Side-chain replacements in a nanobody directed at ribonuclease HI

A glutamate projecting from a β-strand marked the site on ribonuclease HI from Planococcaceae where the starting nanobody laid its CDR3 loop. Beside this strand, helices presented nonpolar patches among charged side chains. All structures and binding outcomes described here came from computation, not experiment.

Target sequence: MIEVFVDAATAGSPKVSAVGVFIRGEGHSIKHKEFVGEMDNHVAEFTALIKGLEIAAELTSEMVSIKSDSKVVVDAFEKEFIKNTLYKPLLEEAMKISRTFTYCFIKWIPDSQNRAAHELAGTALRANRKE

Starting nanobody: QVQLVESGGGSVQAGGSLRLSCVASGDTLSILFMGWFRQAPGKEREGVAALFVEDGKTYYADSVKGRFTVSLDNAKNTVYLQMNSLKPEDTALYYCAALRLNRDRDLSRPSQLYWGQGTQVTVSA

Structure prediction before any mutation:
Amino acid sequence: MIEVFVDAATAGSPKVSAVGVFIRGEGHSIKHKEFVGEMDNHVAEFTALIKGLEIAAELTSEMVSIKSDSKVVVDAFEKEFIKNTLYKPLLEEAMKISRTFTYCFIKWIPDSQNRAAHELAGTALRANRKE
Amino acid sequence: QVQLVESGGGSVQAGGSLRLSCVASGDTLSILFMGWFRQAPGKEREGVAALFVEDGKTYYADSVKGRFTVSLDNAKNTVYLQMNSLKPEDTALYYCAALRLNRDRDLSRPSQLYWGQGTQVTVSA
């Protein structure tokens, strides 16, 4: 089983964001961080989810467990539905990738259990906010 | 880098029509979606319509369904917003946006949401 931890960091006005992805399991340990520019925190959280799923799809076709501290993302993914027009295409892309796995599930975790992804997002955000 | 240039805004009376255009240029490969957003004075920016580039699937805010149509001309990298039956509450600054996802690990071209400068739409009663 591959575990995929995703998080985003957002700051400023206008809001700018970065994403963090940590993947472990089946002999893998992968860290991804990426500044994603002007977007709100929910768009960034969905972007982190998509990036995490894409990296996991390069590693396995079997079992993926996603971990997120965003209730919006977890609820949308579980229900396969979200009303907001900005988030719908992001959810659709995430669902498309998830269907390439034999099993794919998501779990909400508190932010204290998501520190690796949080630090990755925070590092990418700080590196790009002032430059 | 992606650049977005909107056009087609203006003033109309309620019940009128406008067509907005947004031309994308630069690194337009890997664009996931393009869409239209709007911001009225004193309000947060909200999504109006979006189009998923791969299969052309469209999404609309409930407030514009049946009145607005989003479409894409792939050959011109241009997204359109046809706005019919306009109401005063449609008055806003309309922005084009494009989400480019970096599908590989090459961070020289990072994932990003790009915004145009906006075009004003004003609908008088």

Residues are numbered sequentially along each chain, not by an antibody scheme. Each variant was made from the best design so far, called the template, and compared with it.

1. The binder's Ala50 (CDR2) was changed to Tyr and Leu107 (CDR3) to Phe. The alanine had grazed target Thr85 and Pro89, while the leucine rested against target Glu34. Bearing these replacements, the binder was predicted to bind less strongly. No reliable pose emerged. Either ring may have been too bulky, but their effects could not be separated.

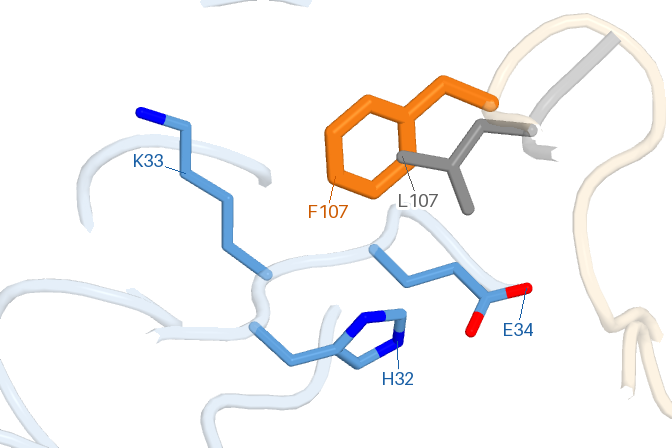
Leu107 to Phe near target His32, Lys33 and Glu34, with the old side chain gray, the new one orange and target residues blue. Here and below, any dashes link polar atoms that lie close in one sampled model; a bond that most other predictions lack is treated as absent in the text.

2. In CDR3, Leu99 was changed to Tyr and Ser111 to Thr. The leucine had only brushed target Met39 and Leu90, and the serine made backbone and side-chain hydrogen bonds with target Glu34. The pair was predicted to enhance affinity greatly, and this variant became the template. Tyr99 hydrogen-bonded to target Thr47 and packed against it and Leu90. Thr111 kept the bonds to Glu34 and also leaned on Thr47. Each residue combines a hydroxyl with nonpolar surface, which probably suited this partly polar patch, though neither could be credited alone.

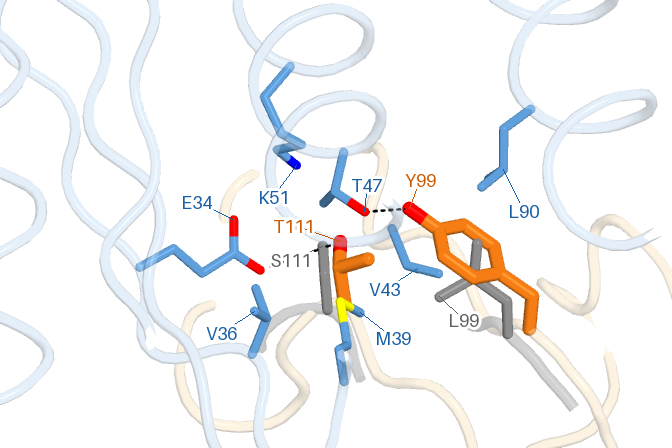
Leu99 to Tyr and Ser111 to Thr, with target Glu34, Met39, Thr47 and Leu90.

3. Leu107, lying against target Glu34, was changed to Ala, and Thr111, bonded to Glu34 and touching target Thr47, to Ile. In this variant, predicted recognition was far poorer than in the template. Ala107 made no lasting contact. Ile111 packed against target Glu34, Val36 and Thr47 but formed no hydrogen bonds, so the added nonpolar contact apparently could not offset the combined losses.

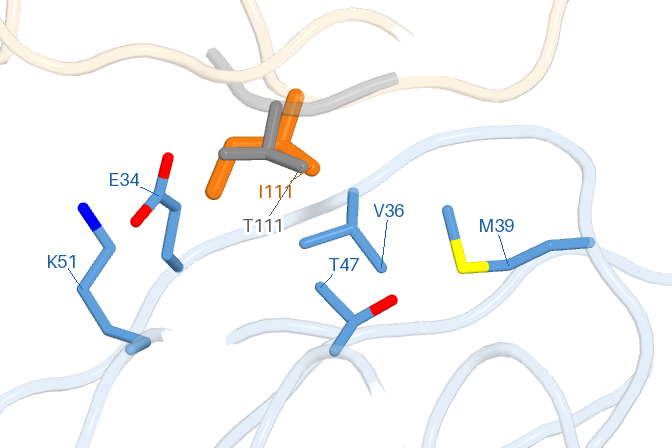
Thr111 to Ile, with target Glu34, Val36 and Thr47.

4. Phe33 of CDR1, which covered target Leu86, Pro89 and Leu90, was changed to Ile. With this replacement, the binder was expected to bind about as strongly, and the template stood. Ile33 retained Pro89 and Leu90 but not Leu86, suggesting that an aliphatic side chain could serve this hydrophobic patch. The salt bridge from binder Glu54 to target Lys96 also disappeared, without evident net cost.

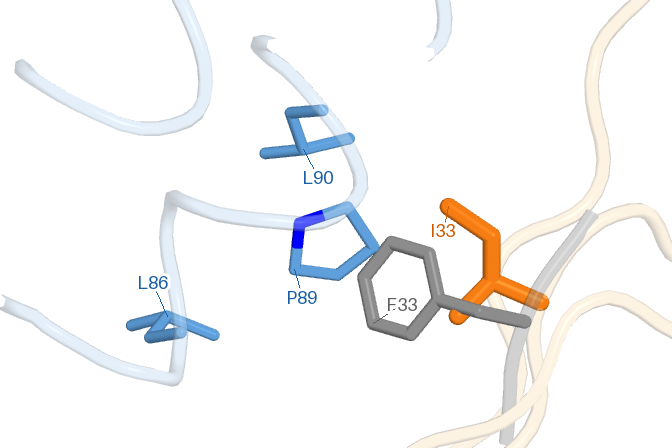
Phe33 to Ile, with target Leu86, Pro89 and Leu90.

5. Leu32 of CDR1, resting on target Glu93, was changed to Arg. The replacement was predicted roughly to preserve affinity and was not adopted. Arg32 formed a salt bridge with Glu93 but also approached target Lys96, so attraction and repulsion may have cancelled.

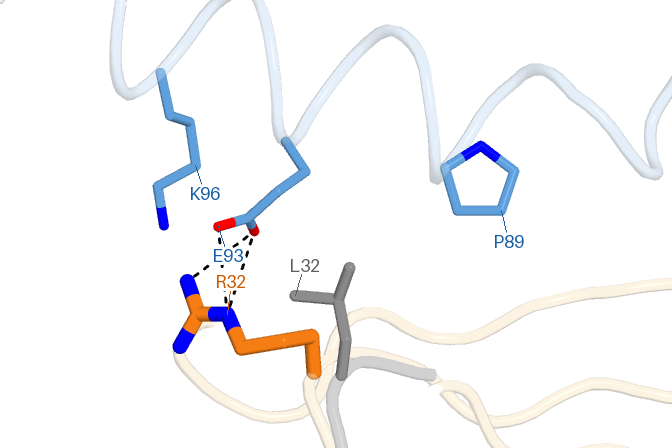
Leu32 to Arg, with target Pro89, Glu93 and Lys96.

6. Tyr99 was changed to Ser and Arg103, also in CDR3, to Val. The tyrosine had engaged target Thr47 and Leu90, and the arginine formed salt bridges with target Glu54 and Glu93. Computed recognition fell far below that of the template, and the complex could not be modelled with confidence. Serine lacks the ring's reach and valine carries no charge, so either loss could have contributed.

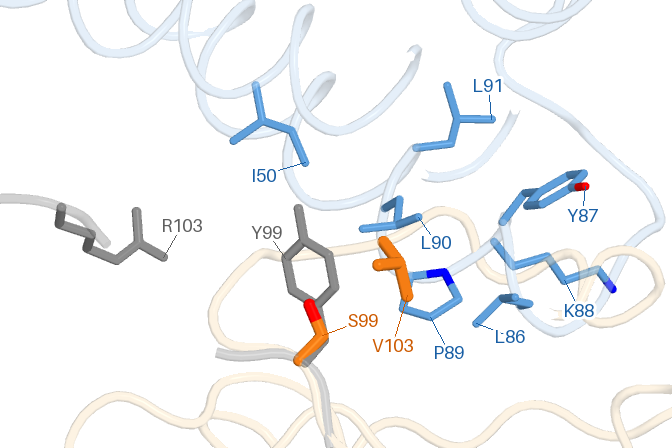
Tyr99 to Ser and Arg103 to Val, overlaid on the template's pose near target Ile50, Leu86 and Leu90.

7. Tyr99, set against target Thr47 and Leu90, was changed to Ile, and Leu113 of CDR3, which touched target Met39, to Gly. Carrying both, the binder was predicted to bind far less strongly, and its placement was uncertain. Isoleucine offers no hydrogen-bonding side chain, while glycine removes packing surface and may have loosened the loop.

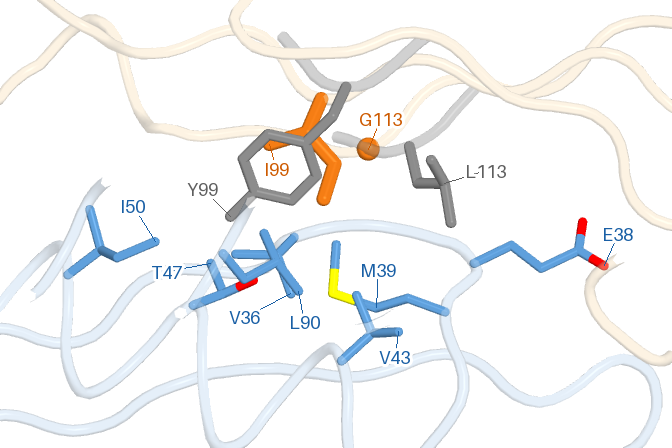
Tyr99 to Ile and Leu113 to Gly, with target Met39, Thr47 and Leu90.

8. Phe52 of CDR2, lying on target Pro89, Glu93 and Lys96, was changed to Trp, and Thr111, bonded to target Glu34, to Asp. Compared with the template, the pair was predicted to reduce affinity sharply. No dependable pose was found. A carboxylate beside Glu34 would probably be repelled, although crowding by the indole was also possible.

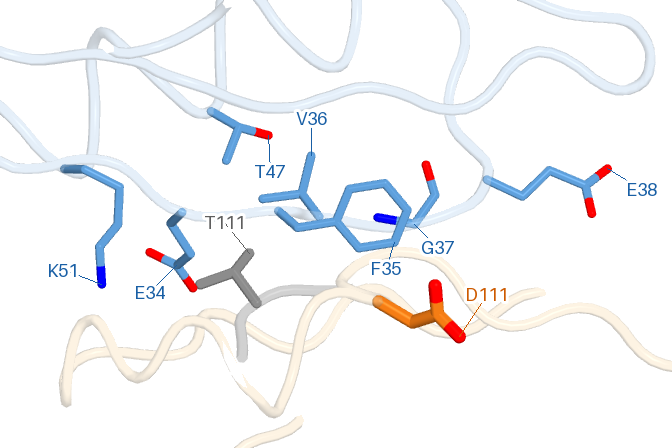
Thr111 to Asp, overlaid on the template's pose beside target Glu34, Val36 and Thr47.

9. Arg105 of CDR3 was changed to Gly. It had stretched across target Ile55 and formed a salt bridge with target Glu58. In this variant, modelled recognition was poorer than in the template. Gly105 held no stable contact, and CDR2 lost some contacts with target Glu93 and Lys96. Arginine's nonpolar stem and charged tip probably suited the adjoining hydrophobic and acidic residues, though glycine's flexibility may also have mattered.

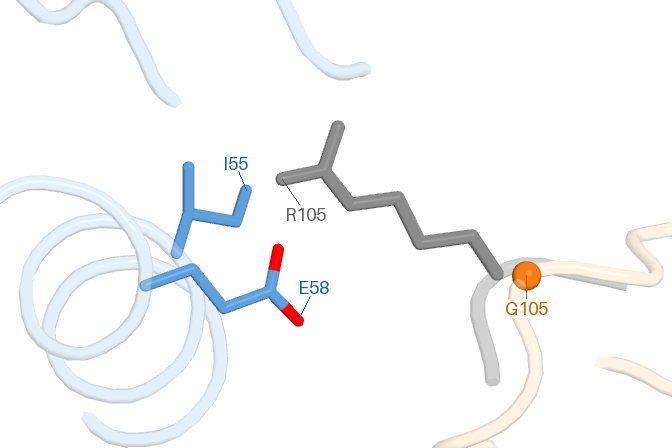
Arg105 to Gly, with target Ile55 and Glu58.

10. Tyr99, the partner of target Thr47 and Leu90, was changed to Asn. With only this replacement, the binder was predicted to bind far less strongly, and no convincing pose remained. This isolated the tyrosine's importance in the template. Asparagine can form hydrogen bonds, but it presumably lacked the length and packing surface needed here.

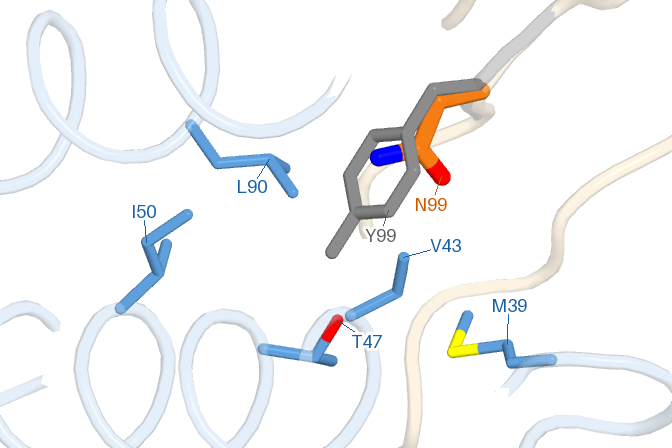
Tyr99 to Asn, overlaid on the template's pose near target Val43, Thr47 and Leu90.

11. Phe33, on target Leu86, Pro89 and Leu90, was changed to Leu, and Tyr99, on target Thr47 and Leu90, to His. Together they were predicted to reduce affinity greatly. His99 kept a hydrogen bond to Thr47 but lost the packing, as did binder Thr111 at the same residue. A new salt bridge from framework Arg45 to target Glu38 did not compensate. Leu33 made the same contacts as the tolerated isoleucine, so histidine was the likelier cause, implying that a hydrogen bond alone was insufficient at position 99.

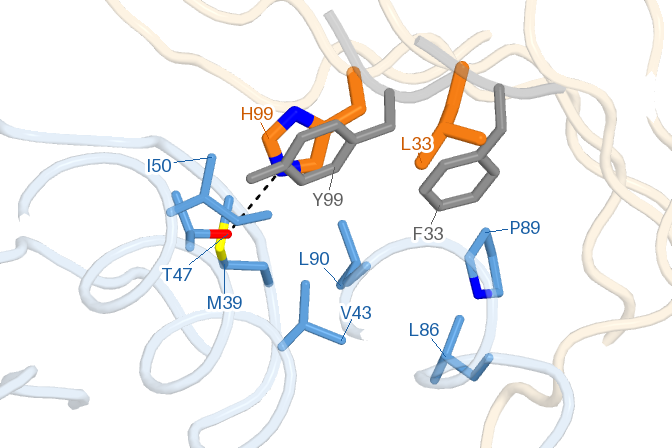
Phe33 to Leu and Tyr99 to His, with target Thr47, Leu86, Pro89 and Leu90.

12. In CDR3, Asn102 was changed to Phe and Leu113 to Ala. The former had made a backbone hydrogen bond with target Lys51, and the latter touched target Met39. Predicted recognition was much poorer than in the template, with no trustworthy pose. The ring may have disturbed the loop's shape, or alanine may have been too short to reach Met39.

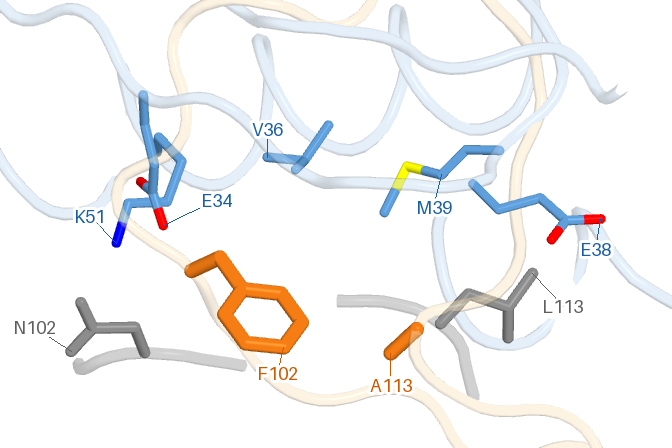
Asn102 to Phe and Leu113 to Ala, overlaid on the template's pose near target Met39 and Lys51.

13. Arg103, which bridged target Glu54 and Glu93, was changed to Gln. Bearing this replacement, the binder was expected to bind far less strongly. Gln103 scarcely reached either glutamate, and binder Phe52 lost its contact with Glu93. A long, positive side chain appeared necessary between these acids, consistent with the earlier variant containing valine.

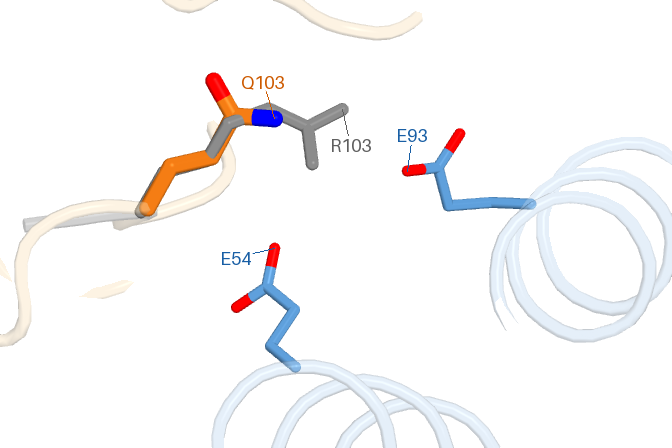
Arg103 to Gln, with target Glu54 and Glu93.

14. Gln112 of CDR3, in light contact with target Val36, Gly37 and Met39, was changed to Lys. The replacement was predicted to enhance affinity, and this variant became the template. Lys112 only skimmed Val36 and Met39, so direct contacts did not explain the gain. Longer-range attraction to the target's acidic residues was one possibility.

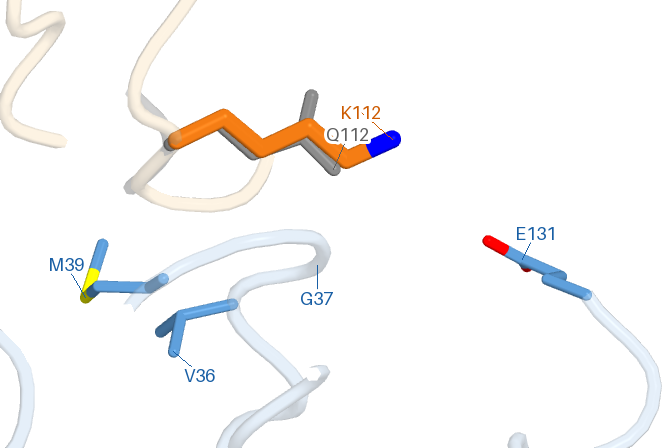
Gln112 to Lys, with target Val36, Gly37, Met39 and Glu131.

15. Leu107, still lying against target Glu34, was changed to Ser. In this variant, computed recognition was poorer than in the template. Ser107 made no persistent contact, although binder Asp104 gained a backbone hydrogen bond with target Lys51 and binder Arg105 reached target His32. Leucine probably covered the nonpolar stem of Glu34 in a way that serine, like alanine, could not.

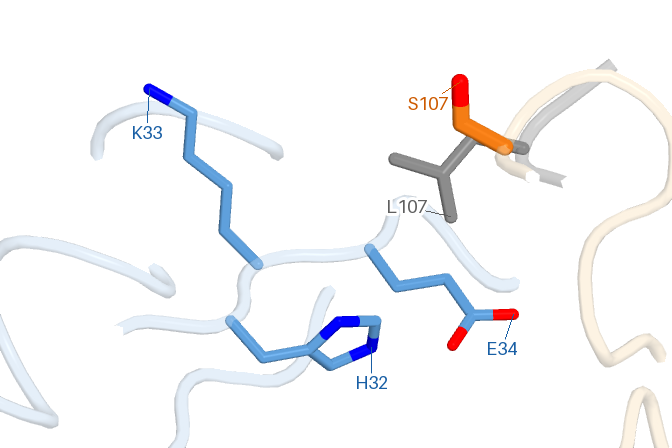
Leu107 to Ser, with target His32, Lys33 and Glu34.

16. Leu29 of CDR1, which had no regular contact with the target, was changed to Ser. With this replacement, the binder was predicted to bind with essentially unchanged strength, and the template stood. Ser29 likewise stayed clear of the target, which probably explained the tolerance.

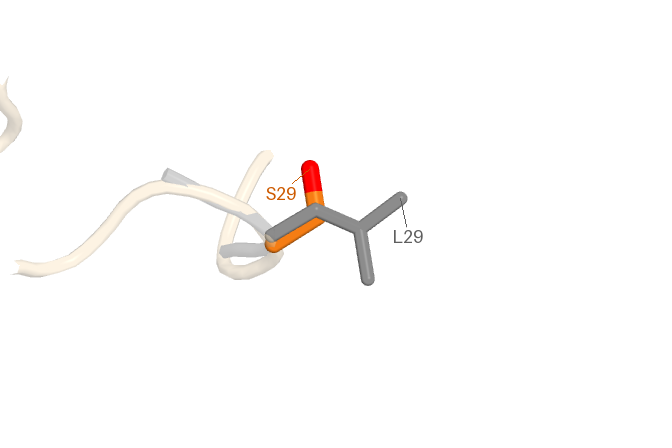
Leu29 to Ser, with no target residue near enough to be drawn.

The best design was variant 14, carrying Leu99 to Tyr, Ser111 to Thr and Gln112 to Lys. Its interface was modelled with confidence, and it was predicted to bind far more strongly than the starting nanobody.

Final nanobody: QVQLVESGGGSVQAGGSLRLSCVASGDTLSILFMGWFRQAPGKEREGVAALFVEDGKTYYADSVKGRFTVSLDNAKNTVYLQMNSLKPEDTALYYCAAYRLNRDRDLSRPTKLYWGQGTQVTVSA

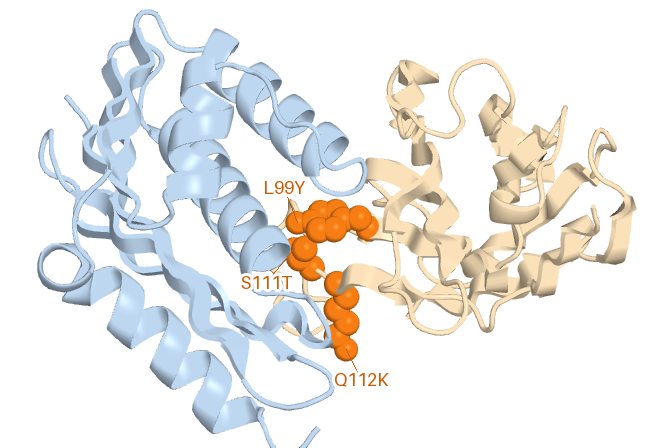
The final complex, with the target pale blue, the binder pale orange and the side chains that differ from the start shown as orange spheres.

The predictions favored a binder anchored by CDR3. Target Thr47 and Leu90 were best served by tyrosine at binder position 99, which supplied both packing and a hydrogen bond. The target's acidic helical surface favored arginine at 103, for Glu54 and Glu93, and at 105, for Glu58 and the neighboring Ile55. Target Glu34 was well matched by leucine at 107 and, on less direct evidence, a small hydroxyl-bearing residue at 111. Lysine was preferred to glutamine at 112, for uncertain reasons. Outside CDR3, position 33 accepted either phenylalanine or isoleucine over target Pro89 and Leu90, and positions 29 and 32 tolerated the changes tried.

The clearest things to avoid were a small polar residue at 99 or 107 and loss of either arginine. Larger aromatics at 50, 52, 102 or 107, isoleucine or aspartate at 111, and shortening of Leu113 were also disfavored in the predictions, but each was tested only alongside another replacement.